The target was a VOC domain-containing protein from Actinomycetota.

Target sequence: MDSLKDALGLGDPYHIGVAVRDLVEAMPRFQELLGLGPWGRIDAEVPAVFRGAETVSGVRSAFARLGSMYVELVEPTVGDFPAKTFLDERGEGIYHLGYWVDDIQAAISAAADRGLSVDWAFPAGKPQVVYLDARATWGFHVEFVSPKMRPGIEAAIEQAERG

Starting nanobody (VHH): QVQLQESGGGLVQPGGSLRLSCAASGSDLRFDFMGWYRQDPGKGRELVALISSRGITYYAGSVKGRFTISRDNAKNTVYLEMSSLKPEDTAVYYCNAGKWDENFIPFRFWGQGTQVTVSS

Folding the sequences together gives this model.
């Protein structure tokens, strides 16, 4: 059986996700220490699926460029979400790597064949974002994101760069 | 173009009840979610309750068991039944409706707000 990366044809990750307790406090701290910024903001409270149960999850997030990748700071605000679990168990830190994945359903199936399950998905039914629970293997989650979301994420960052 | 209009706010004594309504008008009124937020002066906006197009509800911990959200898709209206009201429920309540655009980024519409005041 090929690796999950080979089975999915995954490229390089496009962002590193960092769980933070307070996004407004964290952004200047990361800027001062790592030179990250300006920050593109995406906040959401949306219906989602957490560990097989429909729910509502909320986050505040901020993206900044890091070379050819992004860093995403994520403050969980409403309901269950992988960043909240990570904060509760380990405090602040890198909690996921994010990948563009063309066929999310195929990715879920390939992960399941390898004993990896979905912790969080949005929207219900036909997910476009999936957090795969790879904590037992890698210590953190793997996020699959549909390329359909790329223009919106990049627009938020580009607007921050103009401002 | 979408407009959201809240009604049903007012002054009520502690322990009382109110029913907020929010009617959507305009074109393209298919929403993936509708909900209620509230805001105290000088503070950020807080999610109170949300209801998805599939009928999944969420309530903030401070209102769970006291508030009930529902929607009438035929009327494009969302309701918030508030009971056992407390002084800390005093706020401007905003109706919110949203949908995912083709990029799956939430696009939201907001009402102008309706004041709820709970005092003796």
């Amino acid at each position: 059986m090929d690796s999950l990366k080979d089975a999915l044809g995954l490229g390089d990750p496009y962002h590193i996700g960092v769980a933070v307790r307070d996004l407004v406090e964290a952004m200047p701290r990361f800027q001062e220490l790592l030179g990250l910024g300006p920050w593109g903001r995406i906040d959401a409270e949306v219906p989602a699926v957490f560990r097989g149960a429909e729910t509502v999850s909320g986050v505040r997030s901020a993206f900044a460029r890091l070379g050819s990748m992004y860093v995403e700071l994520v403050e969980p605000t409403v309901g269950d979400f992988p960043a909240k679990t990570f904060l509760d168990e380990r405090g602040e830190g890198i909690y996921h790597l994010g990948y563009w994945v063309d066929d999310i359903q195929a990715a879920i199936s390939a992960a399941a064949d390898r004993g990896l399950s979905v912790d969080w998905a949005f929207p219900a039914g036909k997910p476009q974002v999936v957090y795969l629970d790879a904590r037992a293997t890698w210590g953190f989650h793997v996020e699959f994101v549909s390329p359909k979301m790329r223009p919106g994420i990049e627009a938020a960052i580009e607007q921050a760069e103009r401002g | 173009q979408v407009q959201l209009q809240e009604s049903g706010g007012g002054l009520v004594q502690p322990g009382g009840s109110l029913r907020l309504s929010c009617a959507a008008s305009g074109s393209d009124l298919r929403f993936d979610f509708m909900g209620w937020y509230r805001q105290d002066p000088g503070k950020g906006r807080e999610l109170v309750a949300l209801i998805s197009s599939r009928g999944i509800t969420y309530y903030a911990g401070s209102v769970k068991g006291r508030f009930t959200i529902s929607r009438d898709n035929a009327k494009n209206t969302v309701y918030l039944e508030m009971s056992s009201l407390k002084p800390e429920d005093t706020a401007v309540y905003y109706c919110n409706a949203g949908k995912w655009d083709e990029n799956f980024i939430p696009f939201r519409f907001w009402g102008q707000g309706t004041q709820v005041t709970v005092s003796s």

With each chain numbered sequentially, the site comprised target strands carrying acidic E45 and E54 and nonpolar V46, P47, V56 and V78, plus a patch formed by F122, P123, Q128 and helical K148 and M149. The binder met the strands with its CDRs and framework, and reached the patch with CDR3.

All structures and outcomes here were computed, so experiments might show something different. Each mutant was compared with its parent, the best design at that point.

## Mutant 1

The variant with S to T at position 52 showed poorer predicted binding. This CDR2 residue still lay against target P47, but binder F33 lost its contact with that proline. The added methyl may have crowded their shared packing.

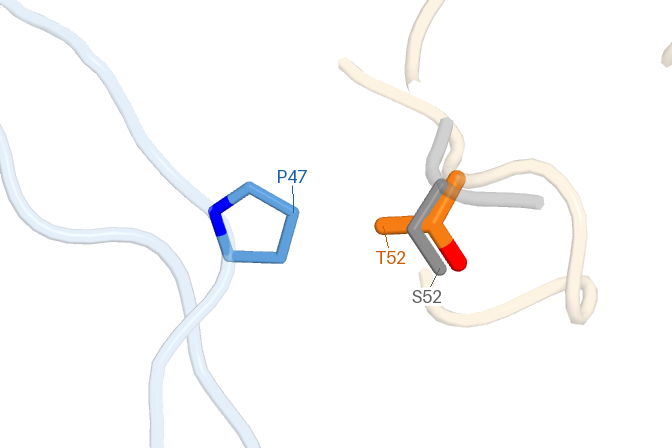
S to T at position 52 beside target P47, with the old side chain gray, the new one orange and the target blue. Each close-up shows one of several predicted models, with close polar atoms joined by dashes; the text goes by what most predictions agree on, which may be fewer bonds.

## Mutant 2

With F to W at position 33 and I to K at position 56, modelled binding deteriorated sharply. In the parent, these residues touched target P47 and E54, respectively. The mutant could not be placed reliably, so contacts offered no explanation.

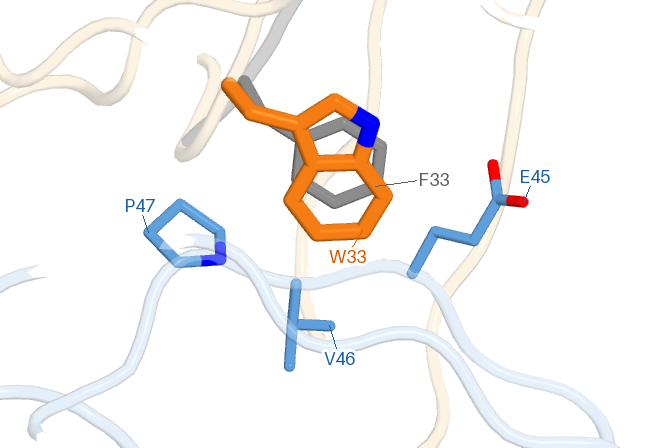
F to W at position 33, with target E45, V46 and P47.

## Mutant 3

Logged F to Y at position 104. Predicted affinity: maintained. The CDR3 ring kept target P123, Q128, K148 and M149 and added F122. The patch apparently tolerated a hydroxyl without rewarding it, and the parent stayed.

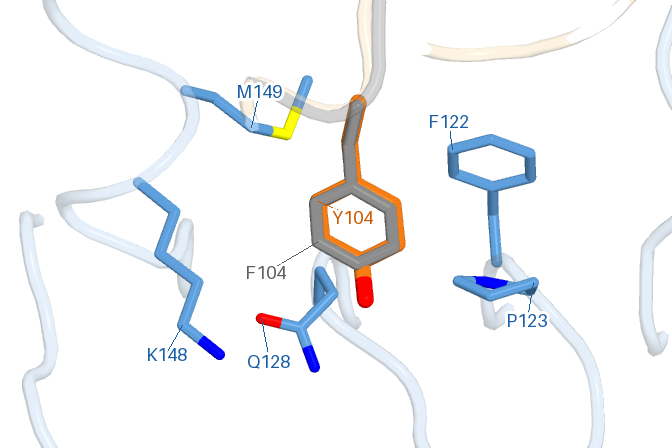
F to Y at position 104, with target F122, P123, Q128, K148 and M149.

## Mutant 4

With L to K at position 50 and Y to F at position 58, the binder was predicted to fall far behind the parent. Binder L50 had covered target P47 and V56, and Y58 had covered target V56 and V78. No dependable pose emerged. A charge on this nonpolar surface was a plausible cause, though neither replacement was tested alone.

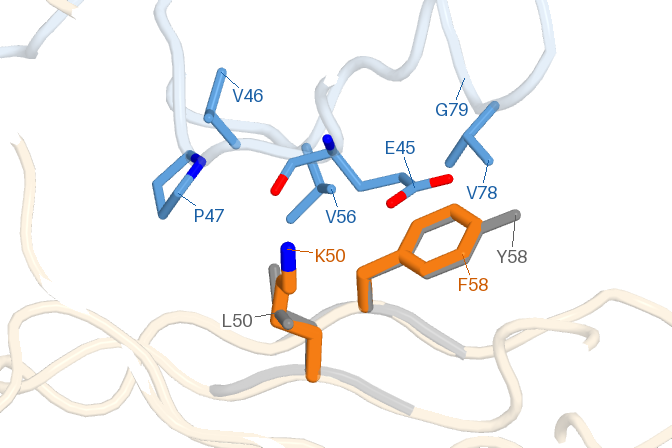
L to K at position 50 and Y to F at position 58, overlaid on the parent's pose near target P47, V56 and V78.

## Mutant 5

The variant with S to G at position 52 and I to L at position 56 showed much poorer computed binding. The original residues rested on target P47 and E54, respectively. The mutant's placement was too uncertain to reveal a cause.

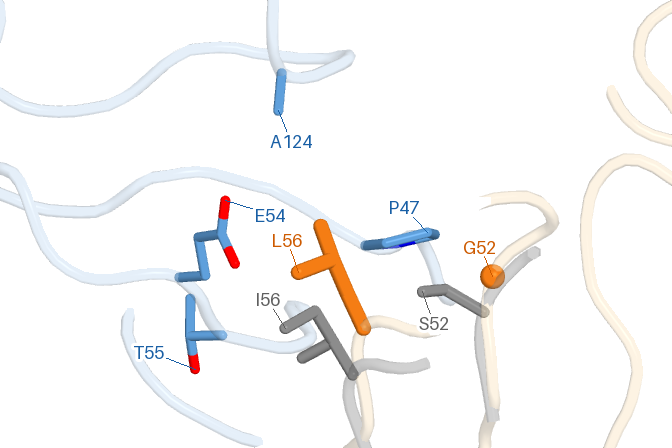
S to G at position 52 and I to L at position 56, with target P47 and E54.

## Mutant 6

Entry for N to G at position 103, F to G at position 104 and R to Q at position 108: predicted binding deteriorated. The glycines only grazed the patch that binder F104 had covered, and Q108 lost the salt bridge to target E45. Lost packing, lost charge pairing and a floppier loop could each have contributed.

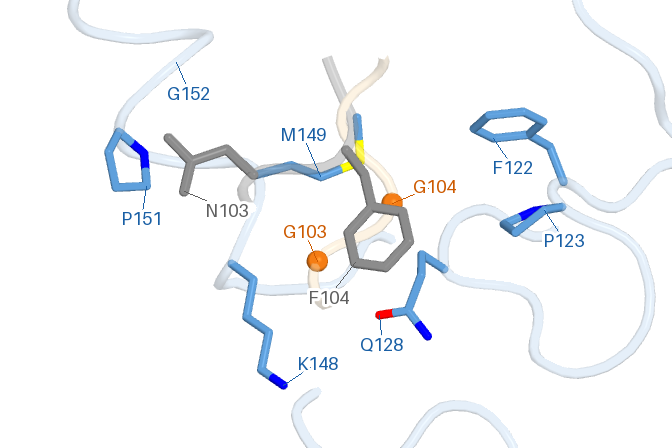
N to G at position 103 and F to G at position 104, with target Q128, K148, M149 and P151.

## Mutant 7

Logged S to N at position 52, I to V at position 56 and F to Y at position 104. Predicted affinity: worsened. All kept their target partners, and binder N103 gained a hydrogen bond to the target K148 backbone. However, binder R108 lost its salt bridge to target E45, possibly outweighing that gain.

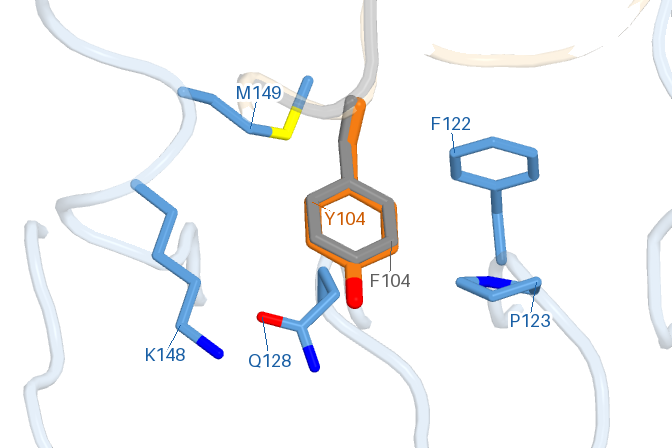
F to Y at position 104, with target F122, Q128 and K148.

## Mutant 8

With I to T at position 56, the binder was expected to outbind the parent. Threonine kept the packing on target E54 and added a hydrogen bond to it. Branched like isoleucine but bearing a hydroxyl, it probably suited this acidic neighbor better. This mutant became the parent.

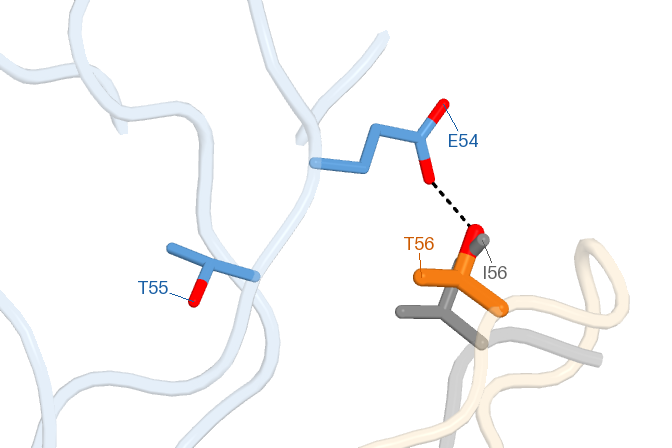
I to T at position 56, with target E54 and T55.

## Mutant 9

The variant with P to M at position 106 showed better predicted binding and was carried forward. Proline had pressed against target V46, which methionine only brushed. Elsewhere, binder T56 reached target T55 and binder F104 traded target K148 for F122. The gain may have come from freeing the CDR3 backbone of proline's constraint.

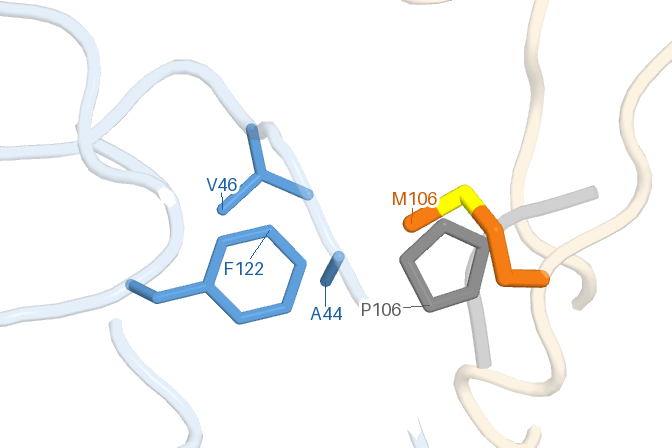
P to M at position 106, with target A44, V46 and F122.

## Mutant 10

Entry for F to L at position 33, W to F at position 100 and F to Y at position 104: modelled binding improved. Residue 33 moved from target P47 to E45 and V56, residue 100 exchanged target P123 for V46, and residue 104 regained target K148. The smaller side chains at 33 and 100 perhaps fitted the strands better, but their effects were not separated. All three replacements were kept.

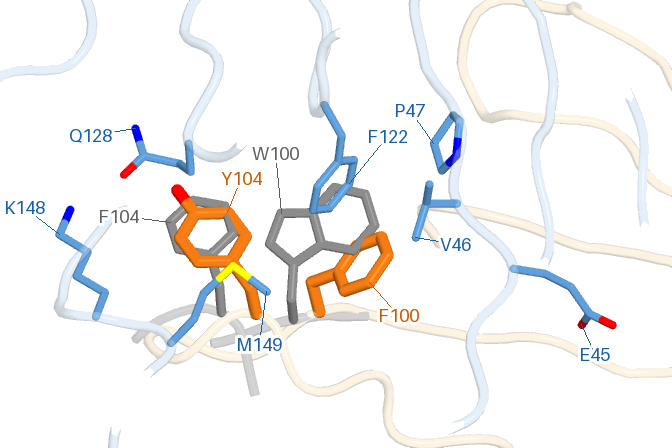
W to F at position 100 and F to Y at position 104, with target V46, P47, F122 and K148.

## Mutant 11

Logged F to V at position 100, E to A at position 102 and N to P at position 103. Predicted affinity: greatly worsened. Valine held target F122 but no longer reached V46 or P47, alanine made no lasting contact, and proline lost the hydrogen bond to the target K148 backbone. Shorter reach and a stiffer loop were both possible causes.

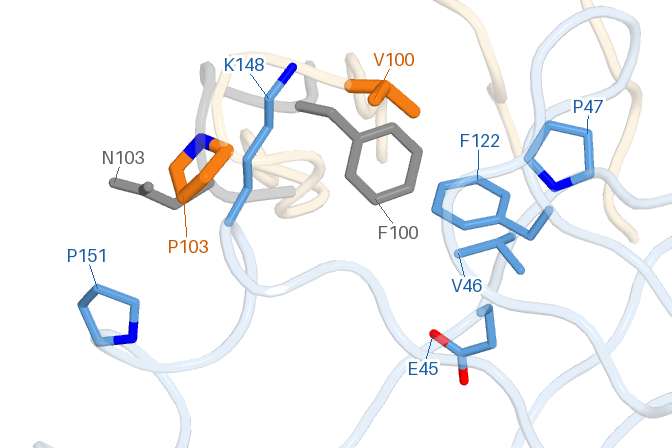
F to V at position 100 and N to P at position 103, with target V46, P47, F122 and K148.

## Mutant 12

With D to E at position 32, R to Y at position 54 and R to Y at position 108, the binder was predicted to underperform the parent. The salt bridges to target E54 and E45 disappeared. Closer packing of binder E32 on target P47, and a hydrogen bond from binder Y108 to the target E45 backbone, apparently did not compensate.

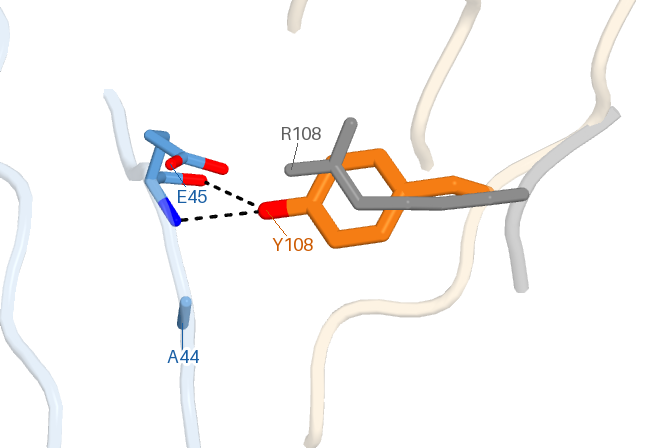
R to Y at position 108, with target A44 and E45.

## Mutant 13

The variant with M to Q at position 106 showed essentially unchanged predicted binding and was not kept. Methionine had skimmed target E45, whereas glutamine hydrogen-bonded to its backbone. Binder F100 lost target P47 as binder L33 gained it, and the shifts may have balanced out.

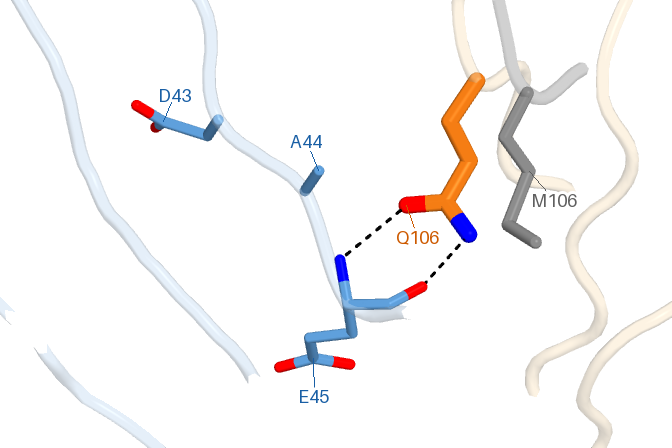
M to Q at position 106, with target D43, A44 and E45.

## Mutant 14

Entry for T to P at position 57 and M to Q at position 106: computed binding stayed about level, and the parent remained. Glutamine again bonded to the target E45 backbone. Neither residue at 57 engaged the target consistently, which may be why proline was tolerated.

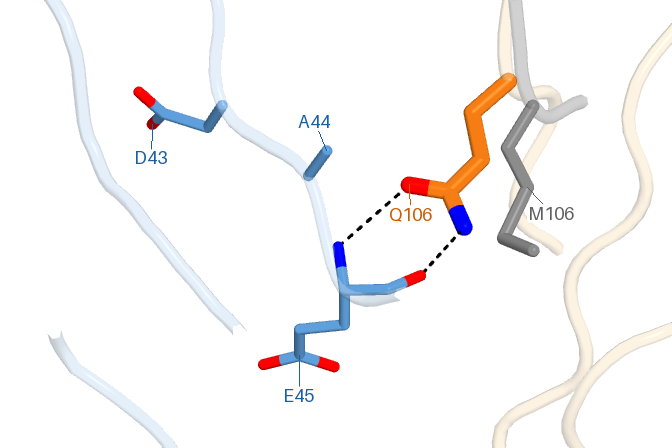
M to Q at position 106, beside target D43, A44 and E45.

## Mutant 15

Logged G to I at position 98 and M to Q at position 106. Predicted affinity: improved. Glycine had made no stable contact, and isoleucine only brushed target E45. Glutamine, however, now hydrogen-bonded to the target backbone at D43 and E45 and lay against A44. Since glutamine alone had been neutral, isoleucine seemed to make the difference, perhaps by bracing CDR3 along that strand. Both replacements entered the parent.

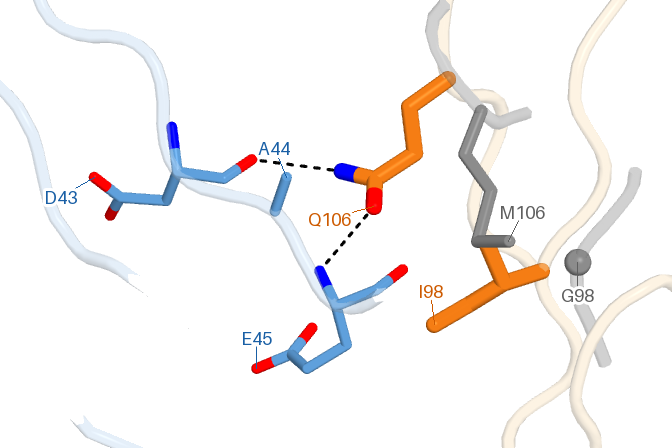
G to I at position 98 and M to Q at position 106, with target D43, A44 and E45.

## Mutant 16

With T to L at position 56, Y to D at position 58 and F to I at position 100, the binder was expected to trail the parent by a wide margin. Leucine could not hydrogen-bond to target E54. Aspartate bonded to the target G79 backbone but gave up V56 and V78, while isoleucine retained target V46 and F122. The CDR2 losses seemed the likelier cause.

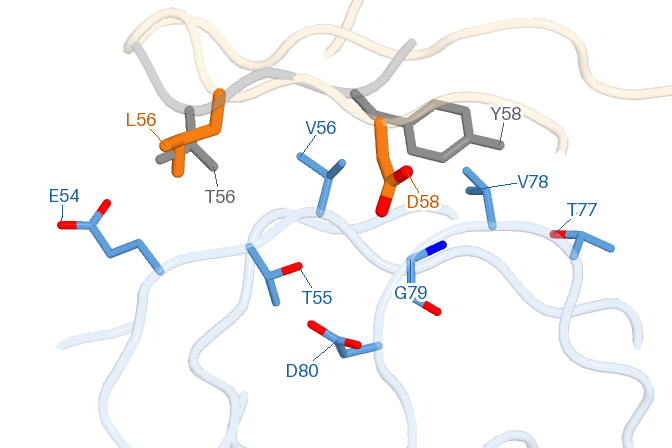
T to L at position 56 and Y to D at position 58, with target E54, V56, V78 and G79.

## Mutant 17

The variant with Y to E at position 58 and I to E at position 98 showed poorer predicted binding. Binder E58 kept tyrosine's partners, but E98 put a negative charge near target E45, and binder Q106 lost target D43 and A44. Repulsion may have unsettled the loop.

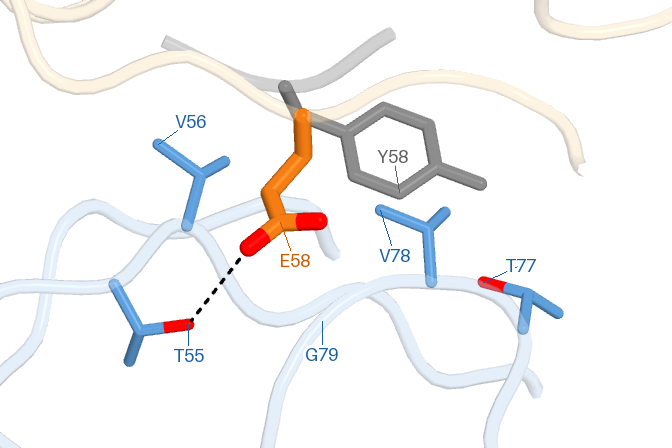
Y to E at position 58, with target V56, V78 and G79.

## Mutant 18

Entry for T to I at position 57 and N to Y at position 103: modelled binding was about unchanged, so neither was kept. Before and after, residue 57 only grazed target V56, and residue 103 target K148 and M149, suggesting that both were peripheral.

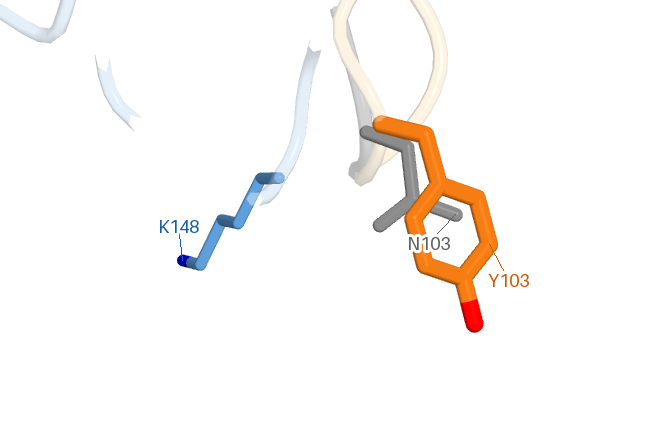
N to Y at position 103, with target K148.

## Overall best

Mutant 15 was the best design, with far better predicted binding than the start. It carried L33, T56, I98, F100, Y104 and Q106, and its interface was modelled with confidence.

Final sequence: QVQLQESGGGLVQPGGSLRLSCAASGSDLRFDLMGWYRQDPGKGRELVALISSRGTTYYAGSVKGRFTISRDNAKNTVYLEMSSLKPEDTAVYYCNAIKFDENYIQFRFWGQGTQVTVSS

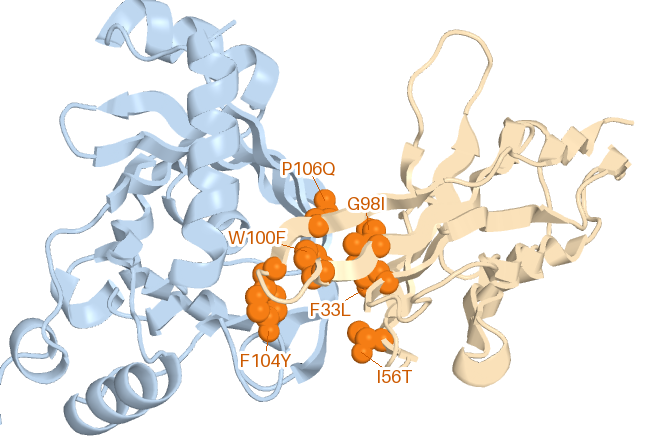
The final complex, with the target pale blue, the binder pale orange and side chains that differ from the start as orange spheres.

## What the target wanted

The predictions favored polar partners for the target's glutamates: binder R54 and T56 at target E54, and binder R108 and Y37 at target E45. Binder Q106 bonded along the target backbone at D43 and E45 when accompanied by I98.

They also favored nonpolar cover for the strands, with binder L33 over target V46, P47 and V56, and binder L47, L50 and Y58 around target V56 and V78. Aromatic rings suited binder position 100, spanning target V46 and F122, and position 104, on the patch around target P123 and M149.

The predictions disfavored mutants that removed the interface arginines, put charges at binder positions 50, 58 or 98, lost the rings at 100 or 104, or replaced S52. Apart from threonine at 52, these warnings came from combined replacements, so individual blame remained uncertain.